# A helical minibinder against shikimate dehydrogenase

The starting design was a 71-residue minibinder that lay with its first and third helices against shikimate dehydrogenase (NADP(+)) from Candidatus Pelagibacteraceae. Nothing was measured in a lab: the structures were predicted, and each effect was judged from a computed score.

Target sequence: MKKFLVIGNPISHSLSPLIHNYWMKKYKFLDCSYDKKKVEKKDLINIVNQVRKGEISGVNITVPFKKEIIELLDQVKGSAELAQSVNTLVKEGNKVCGYNTDIEGFRDSLNDDYVEFNDKKIFILGAGGVAPSILEAFVNTANKIYISNRTIKKAKELKQVGDLSLDLLNKNENIIQVIDWGKMPEICDIVVNTTSVGLKKDENLTLDFSEYEKRKEVLFYDLIYNPKETNFLKDARLRGNKTMNGKMMFLYQAMYSFQKWTGVTPEIDDKTIKLLDNA

Starting design: MDEELREDIYELFREFLELRYDPKDDPKKDEKIEKRLKRYRRILKNSDDKEDKKLLKKIERVLKIFERRKR

Predicted starting complex, target first:
Amino acid sequence: MKKFLVIGNPISHSLSPLIHNYWMKKYKFLDCSYDKKKVEKKDLINIVNQVRKGEISGVNITVPFKKEIIELLDQVKGSAELAQSVNTLVKEGNKVCGYNTDIEGFRDSLNDDYVEFNDKKIFILGAGGVAPSILEAFVNTANKIYISNRTIKKAKELKQVGDLSLDLLNKNENIIQVIDWGKMPEICDIVVNTTSVGLKKDENLTLDFSEYEKRKEVLFYDLIYNPKETNFLKDARLRGNKTMNGKMMFLYQAMYSFQKWTGVTPEIDDKTIKLLDNA
Amino acid sequence: MDEELREDIYELFREFLELRYDPKDDPKKDEKIEKRLKRYRRILKNSDDKEDKKLLKKIERVLKIFERRKR
């Protein structure tokens, strides 16, 4: 039996097992299982070694280990090299390789909903493990990107990640600007919450978005997909802004991980969406 | 001639980034990019030109990423 895991802390609300087990059954990977496992930092090396030995066939990494796992891997590949954030482990020969499917997942979620993001002003809230993926999704096309994080050092480190891509494209490094937490930049076209604030009902981002009142063209995007509507999105909806949650990004990133492990690109069909919606 | 060199190097950087955003891995293209950037590093190594020095720093950053892949 081939064993797959999603690991993180917390992990209990992950819907990755639901979706991957559905696809494994649909595409006839019948001797496979996908489970979730709550882990601590000290557990990571054992999991990586189990992948290296073939005891675990693949792993998804979530909060808070997407950056921390990197030092334990043999290689970091593809867009993960740029983002310095890993959400997918793959055994390649005797090596454990890390990939990032969050960038493609996020971009596909915007394209699927016909969100225009070329030459736009972007405001990214947070600088955790997924934030580099959101930044890299915009860095080549945005007019301006603002980053804000409660720990300003992490926001500056995130800017450094995006600045490499800008530098190689011979673009102005001022496209990415760090803003102190609690301060607001100019009005942006897309505001993205990459933090975990909103996973619980009583959690709120304490930021003043009153200048966004009745701006129907502005998109507020929360990467959280459960709950379906966080307080961040509810407030945006009541202000008259457009909203998106992380549902489609979740499905697309999962699709790309499945493809890396199996060689099959699963269809995100109506049943896939209904499974996530009914969970 | 130096302008043609610089344009070729920026094209290599563009290809480097495009390959990383492509979900399908292509190690032969990566090897070609790395080899050509090593050649340009050698060409630019002793230049006193300010723009060549900036370009060399960019080349070295990309080559460091390739070195991480080989550990």
């Amino acid at each position: 039996m081939k064993k797959f895991l999603v690991i993180g802390n917390p992990i209990s609300h992950s819907l990755s097992p639901l979706i991957h087990n559905y696809w494994m059954k649909k595409y006839k990977f019948l001797d496979c299982s996908y489970d979730k496992k709550k882990v601590e930092k000290k557990d990571l090396i054992n999991i990586v070694n189990q992948v290296r030995k073939g005891e675990i066939s693949g792993v998804n990494i979530t909060v808070p280990f997407k950056k921390e796992i990197i030092e334990l891997l043999d290689q970091v590949k593809g867009s993960a090299e740029l983002a310095q954030s890993v959400n997918t482990l793959v055994k390649e020969g005797n090596k454990v390789c890390g990939y990032n499917t969050d960038i493609e997942g996020f971009r596909d979620s915007l394209n699927d909903d016909y969100v225009e993001f070329n030459d736009k002003k972007i405001f990214i809230l947070g600088a955790g493990g997924v934030a580099p993926s959101i930044l890299e999704a915009f860095v080549n096309t945005a007019n301006k990107i603002y980053i804000s994080n409660r720990t300003i050092k992490k926001a500056k480190e995130l800017k450094q990640v995006g600045d490499l891509s800008l530098d190689l494209l011979n673009k102005n490094e001022n496209i990415i600007q760090v803003i102190d937490w609690g301060k607001m930049p100019e009005i942006c076209d897309i505001v993205v919450n990459t933090t975990s604030v909103g996973l619980k009902k009583d959690e709120n981002l304490t930021l003043d978005f009153s200048e966004y009142e009745k701006r129907k063209e502005v998109l507020f995007y929360d990467l959280i997909y459960n709950p379906k509507e966080t307080n961040f999105l509810k407030d945006a909806r009541l202000r008259g802004n457009k909203t998106m949650n992380g549902k489609m990004m979740f499905l697309y990133q999962a699709m790309y991980s499945f493809q890396k492990w199996t060689g099959v690109t699963p269809e995100i069909d109506d049943k896939t969406i209904k499974l996530l919606d009914n969970a | 001639m130096d302008e043609e060199l610089r344009e070729d190097i920026y094209e290599l950087f563009r290809e480097f980034l495009e390959l990383r955003y492509d979900p399908k891995d292509d190690p032969k293209k990566d090897e070609k990019i790395e080899k050509r950037l090593k050649r340009y590093r050698r060409i630019l190594k002793n230049s006193d030109d300010k723009e060549d020095k900036k370009l060399l720093k960019k080349i070295e950053r990309v080559l460091k990423i390739f070195e991480r892949r080989k550990r």

On binder helix 1, L17 sat among target residues L82, S165, L168 and L169. Binder F13 and F16 leaned on target L168, and Y10 hydrogen-bonded to target N170. Binder R20 lay along the target stretch from G78 to L82, while Y21 touched target L82 and hydrogen-bonded to E136. In the following loop, D25 paired with target K77. From helix 3, K58 and R61 formed salt bridges with target D167, and R69 formed one with target E81.

Each design was made from, and compared with, the best one so far, called the reference. All mutations were in the binder.

## Helix 1 and the surface around target L82 and L168

The first design combined Y21H with R61L and was predicted to bind worse. Histidine kept the hydrogen bond to target E136 but lost the contact with L82. Leucine at 61 still rested on target L164 but, having no charge, gave up the salt bridge to D167. Either loss could have mattered.

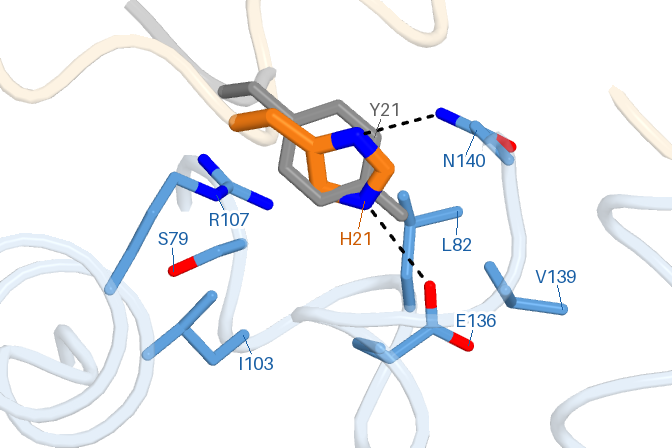
Y21H is shown with the old side chain in gray, the new one in orange and target residues, including L82 and E136, in blue. Each close-up shows one of several predicted models, with close polar atoms joined by dashes; a bond that most other predictions lack is treated as absent in the text.

F13V was expected to give a weaker binder. Valine still reached target L168, but binder F16 no longer did, Y10 lost its hydrogen bond to target N170, and K58 stopped packing against target D167. A short, β-branched side chain, poorly suited to a helix, may have altered how this face settled.

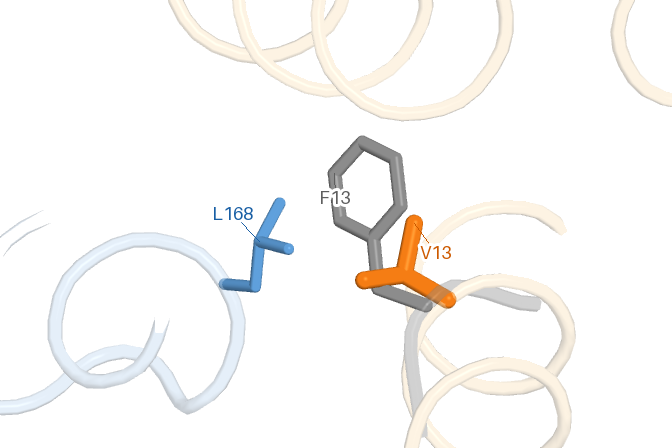
F13V is shown beside target L168.

L17F was predicted to stabilize the complex and became the reference. Phenylalanine retained leucine's contacts with target L82, S165, L168 and L169 and extended to V139 and N140. The larger ring probably filled this mostly nonpolar pocket more completely. That apparently outweighed losses on helix 3, where K58 gave up its hydrogen bond and salt bridge to target D167, and V62 parted from target L168.

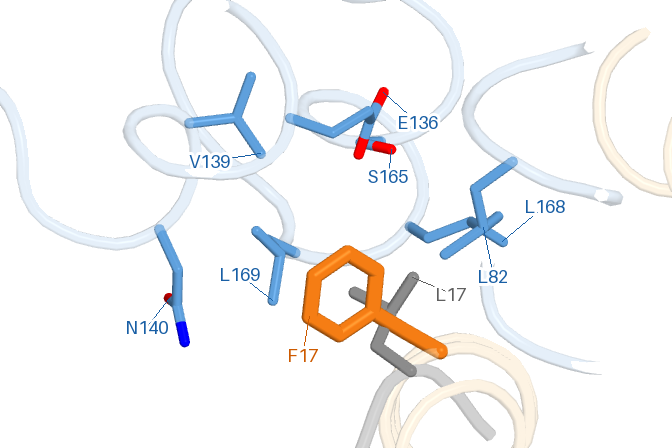
L17F is shown among target L82, V139, N140, S165, L168 and L169.

The design with F13L and K24E was superior by the score, and both mutations were carried forward. Leucine lay against target L168 as phenylalanine had, and loop position 24 made no lasting target contact with either charge. Binder K58 gained a hydrogen bond to target N170, but the contacts did not reveal which mutation was responsible for the improvement.

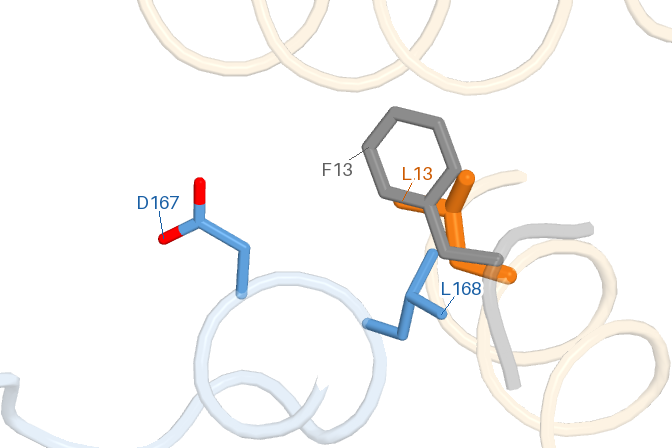
F13L is shown next to target D167 and L168.

F17L, a return to the original leucine, was predicted to be severely damaging. The binder could no longer be placed on the target with confidence, so no new contacts could be read. Loss of the ring's reach to target V139 and N140 was a plausible cause, although the starting design had found a pose with leucine here.

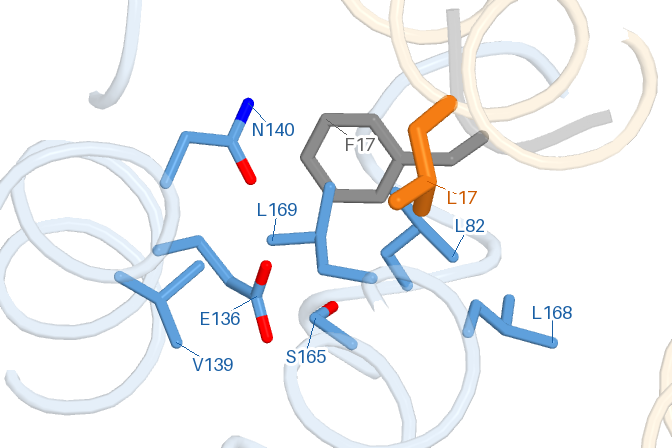
F17L is shown with target L82, V139, N140 and L168.

With F17L and R20Q together, the design was predicted to bind far worse, and its placement was again uncertain. The pair removed both the pocket-filling ring and the positive charge that had faced target E81. Since F17L alone had been so costly, this said little about the glutamine.

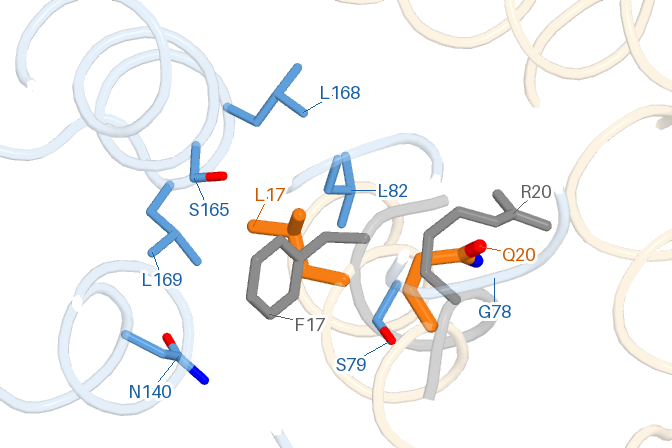
F17L and R20Q are shown with target G78, S79, L82, N140 and L168.

## Helix 3 and the polar rim

Y21H paired with R69K was inferior by the score. In the reference, Y21 rested on target S79, L82 and I103. Histidine stayed against S79 and hydrogen-bonded to target R107 and E136, but left the two nonpolar side chains. Lysine at 69 preserved the salt bridge to target E81 and added a backbone hydrogen bond to Q75. Elsewhere, helix 3 gained polar contacts, while binder R14 lost its backbone hydrogen bond with target L168 and D25 its salt bridge with target K77. The new polar bonds may not have repaid these losses, though neither mutation could be blamed alone.

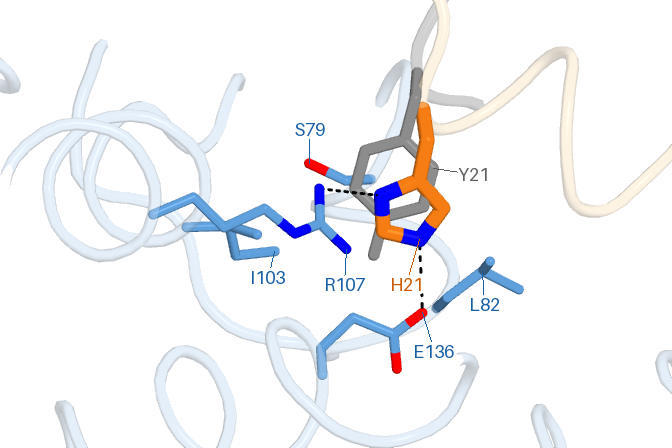
Y21H is shown among target S79, L82, I103, R107 and E136.

D48E with K58L was predicted to be advantageous, and the pair joined the reference. Loop position 48 had no stable contact with the target before or after. Lysine at 58 had touched target D167 and hydrogen-bonded to N170, whereas leucine lay against both D167 and L168. Binder R14 also came to touch target L169. Better nonpolar cover around L168 was the likelier explanation, but K58L was not tested alone.

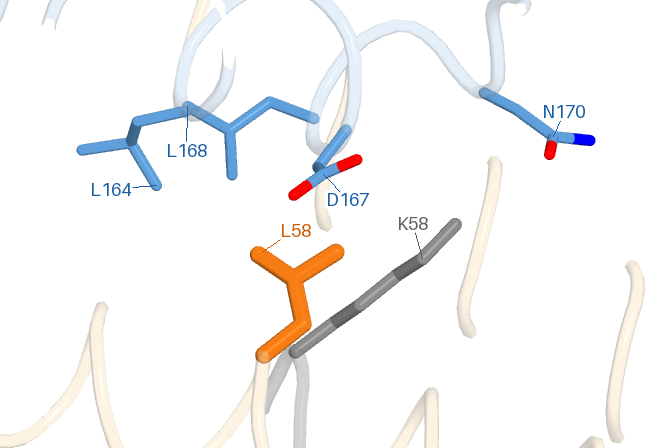
K58L is shown facing target L164, D167, L168 and N170.

The combination of R20Q and R69A was predicted to destabilize the complex greatly. Both arginines had formed salt bridges with target E81, and neither neutral replacement could. Glutamine remained against target G78, S79 and L82 but lacked the backbone hydrogen bond to S79, while alanine kept the one to Q75. Binder Y21 also lost contact with target L82, and L58 with target L168. Leaving the E81 carboxylate without either partner probably contributed to the fall.

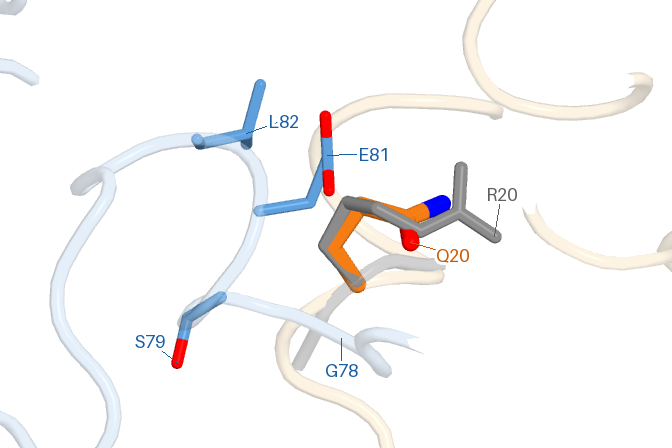
R20Q is shown alongside target G78, S79, E81 and L82.

## Along the binding face of helix 1

L13F was predicted to be tolerated, ranking about level with the reference, which kept its leucine. Either side chain met target L168, and the only contact lost was between binder R14 and target L169. Position 13 thus seemed to accept either large hydrophobic residue, which left the earlier gain from F13L with K24E unexplained.

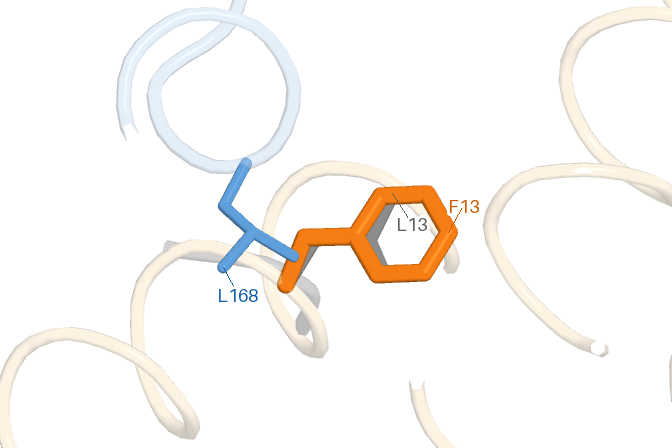
L13F is shown beside target L168.

Y21R on its own was predicted to bind worse. Arginine hydrogen-bonded to the backbone of target E136 but abandoned the tyrosine's contacts with S79, L82 and I103. A broad aromatic ring appeared to suit this partly nonpolar patch better than a flexible, charged chain did.

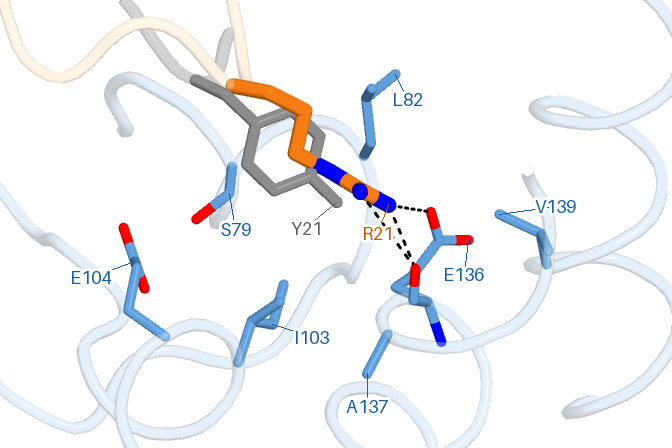
Y21R is shown with target S79, L82, I103 and E136.

A design carrying both F17L and Y21R was expected to be a much weaker binder. Leucine stayed in the pocket but fell short of target V139 and N140. Arginine now formed a salt bridge with target E136 and a hydrogen bond to N140, again at the cost of the tyrosine's packing. These polar bonds apparently could not replace the two rings.

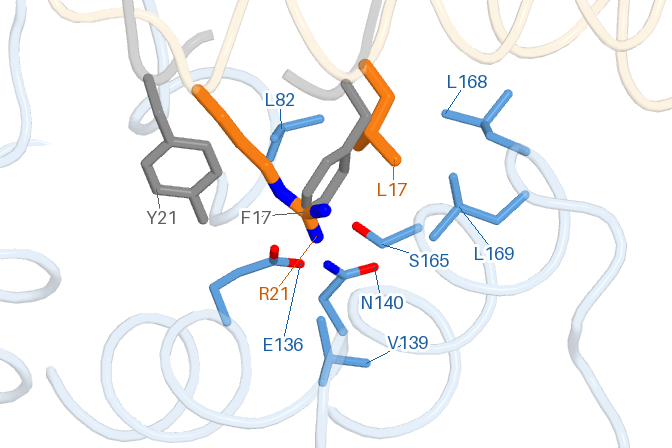
F17L and Y21R are shown with target L82, E136, V139, N140 and L168.

R20Q together with D22F was far inferior by the score. Glutamine kept the backbone hydrogen bond with target S79 and the contacts with G78 and L82, but lost both the packing and the salt bridge with E81. Neither residue at loop position 22 held a target contact. Binder D25 parted from target K77, and Y21 gained a hydrogen bond to target E136. The broken pairing with E81 was again a likely cause, though an effect of D22F on the loop could not be excluded.

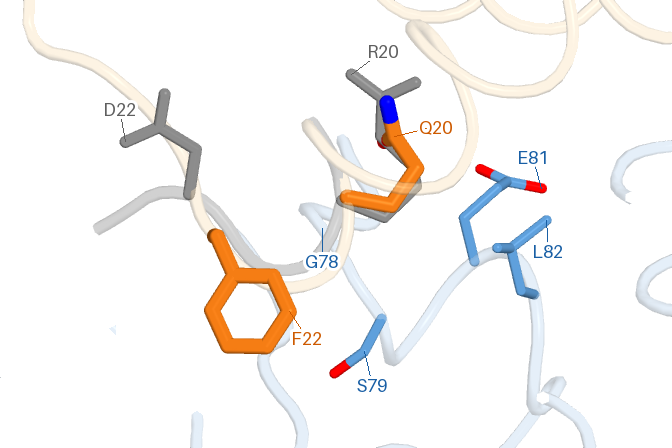
R20Q and D22F are shown with target G78, S79, E81 and L82.

## Position 17 and its surroundings

F17L was tried alone again, now in the reference containing E48 and L58, and was predicted to bind far worse. This time the binder held a definite pose. Leucine touched target L82, S165, L168 and L169 but not V139 or N140, and a new hydrogen bond from binder Y21 to target E136 did not compensate. This supported the inference that the ring's value lay in spanning the pocket.

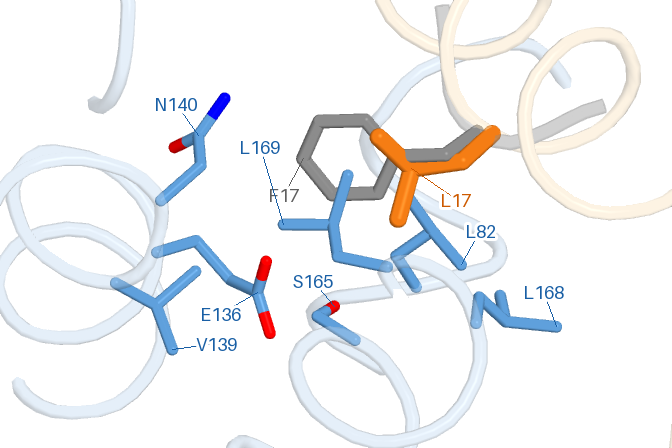
F17L is shown among target L82, V139, N140, S165, L168 and L169.

Combining F17L with D22F was predicted to be highly damaging. No reliable arrangement of the complex emerged, so the contacts could not explain the result. It resembled those of the other F17L designs and revealed no separate role for D22F.

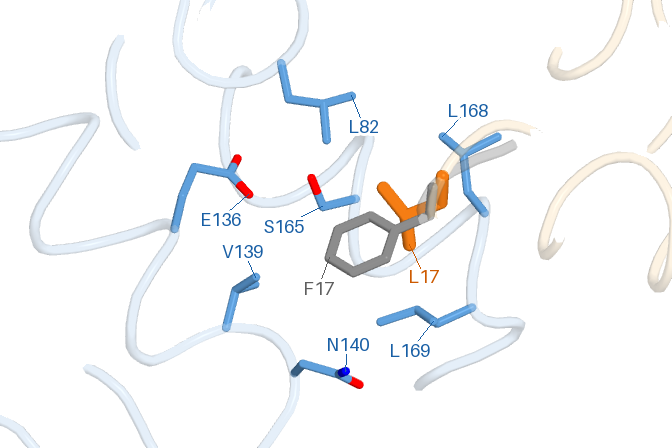
F17L is shown with target L82, E136, V139, N140 and L168.

Y10T with F17L was expected to make a much weaker binder. Threonine touched target N170 as tyrosine had, while leucine once more missed target V139 and N140, and binder Y21 again bonded to target E136. F17L could have accounted for the drop by itself, so the effect of Y10T remained unknown.

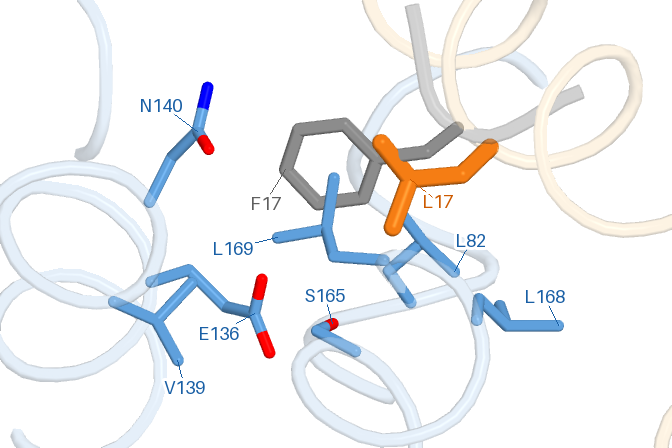
F17L is shown against target L82, V139, N140, L168 and L169.

## The interface as a whole

The best design was the one obtained with D48E and K58L, which also carried F13L, L17F and K24E. It was predicted to bind far better than the starting design, and its interface was modelled with confidence.

Final design: MDEELREDIYELLREFFELRYDPEDDPKKDEKIEKRLKRYRRILKNSEDKEDKKLLKLIERVLKIFERRKR

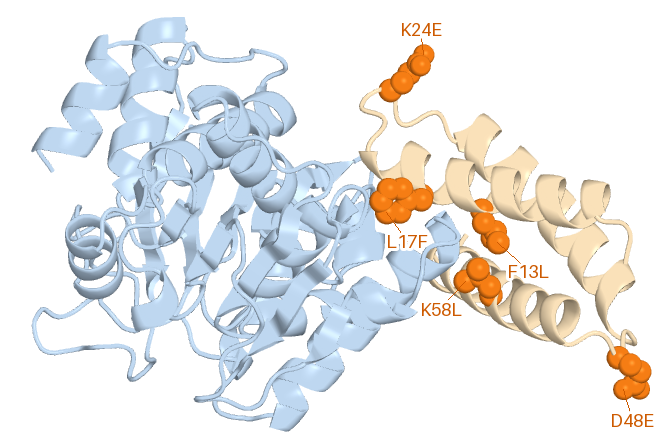
The final complex is shown with the target in pale blue, the binder in pale orange and the side chains that differ from the start as orange spheres.

Above all, the predictions favored phenylalanine at binder position 17, spanning the target pocket from L82 and L168 to V139 and N140. Around target L168 they favored nonpolar cover: leucine or phenylalanine at binder position 13 and, probably, leucine at 58, alongside the unvaried F16. Tyrosine at binder position 21 suited target S79, L82 and I103. At the acidic rim, the best design kept R20 and R69 opposite target E81 and R61 opposite target D167, although these arginines were only ever mutated together with another residue.

The predictions argued most strongly against leucine at 17, and also against valine at 13 and arginine at 21. With less certainty, they disfavored histidine at 21 and removal of the positive charges facing target E81. Added hydrogen bonds at the rim did not rescue any design that had lost aromatic packing at 17 or 21.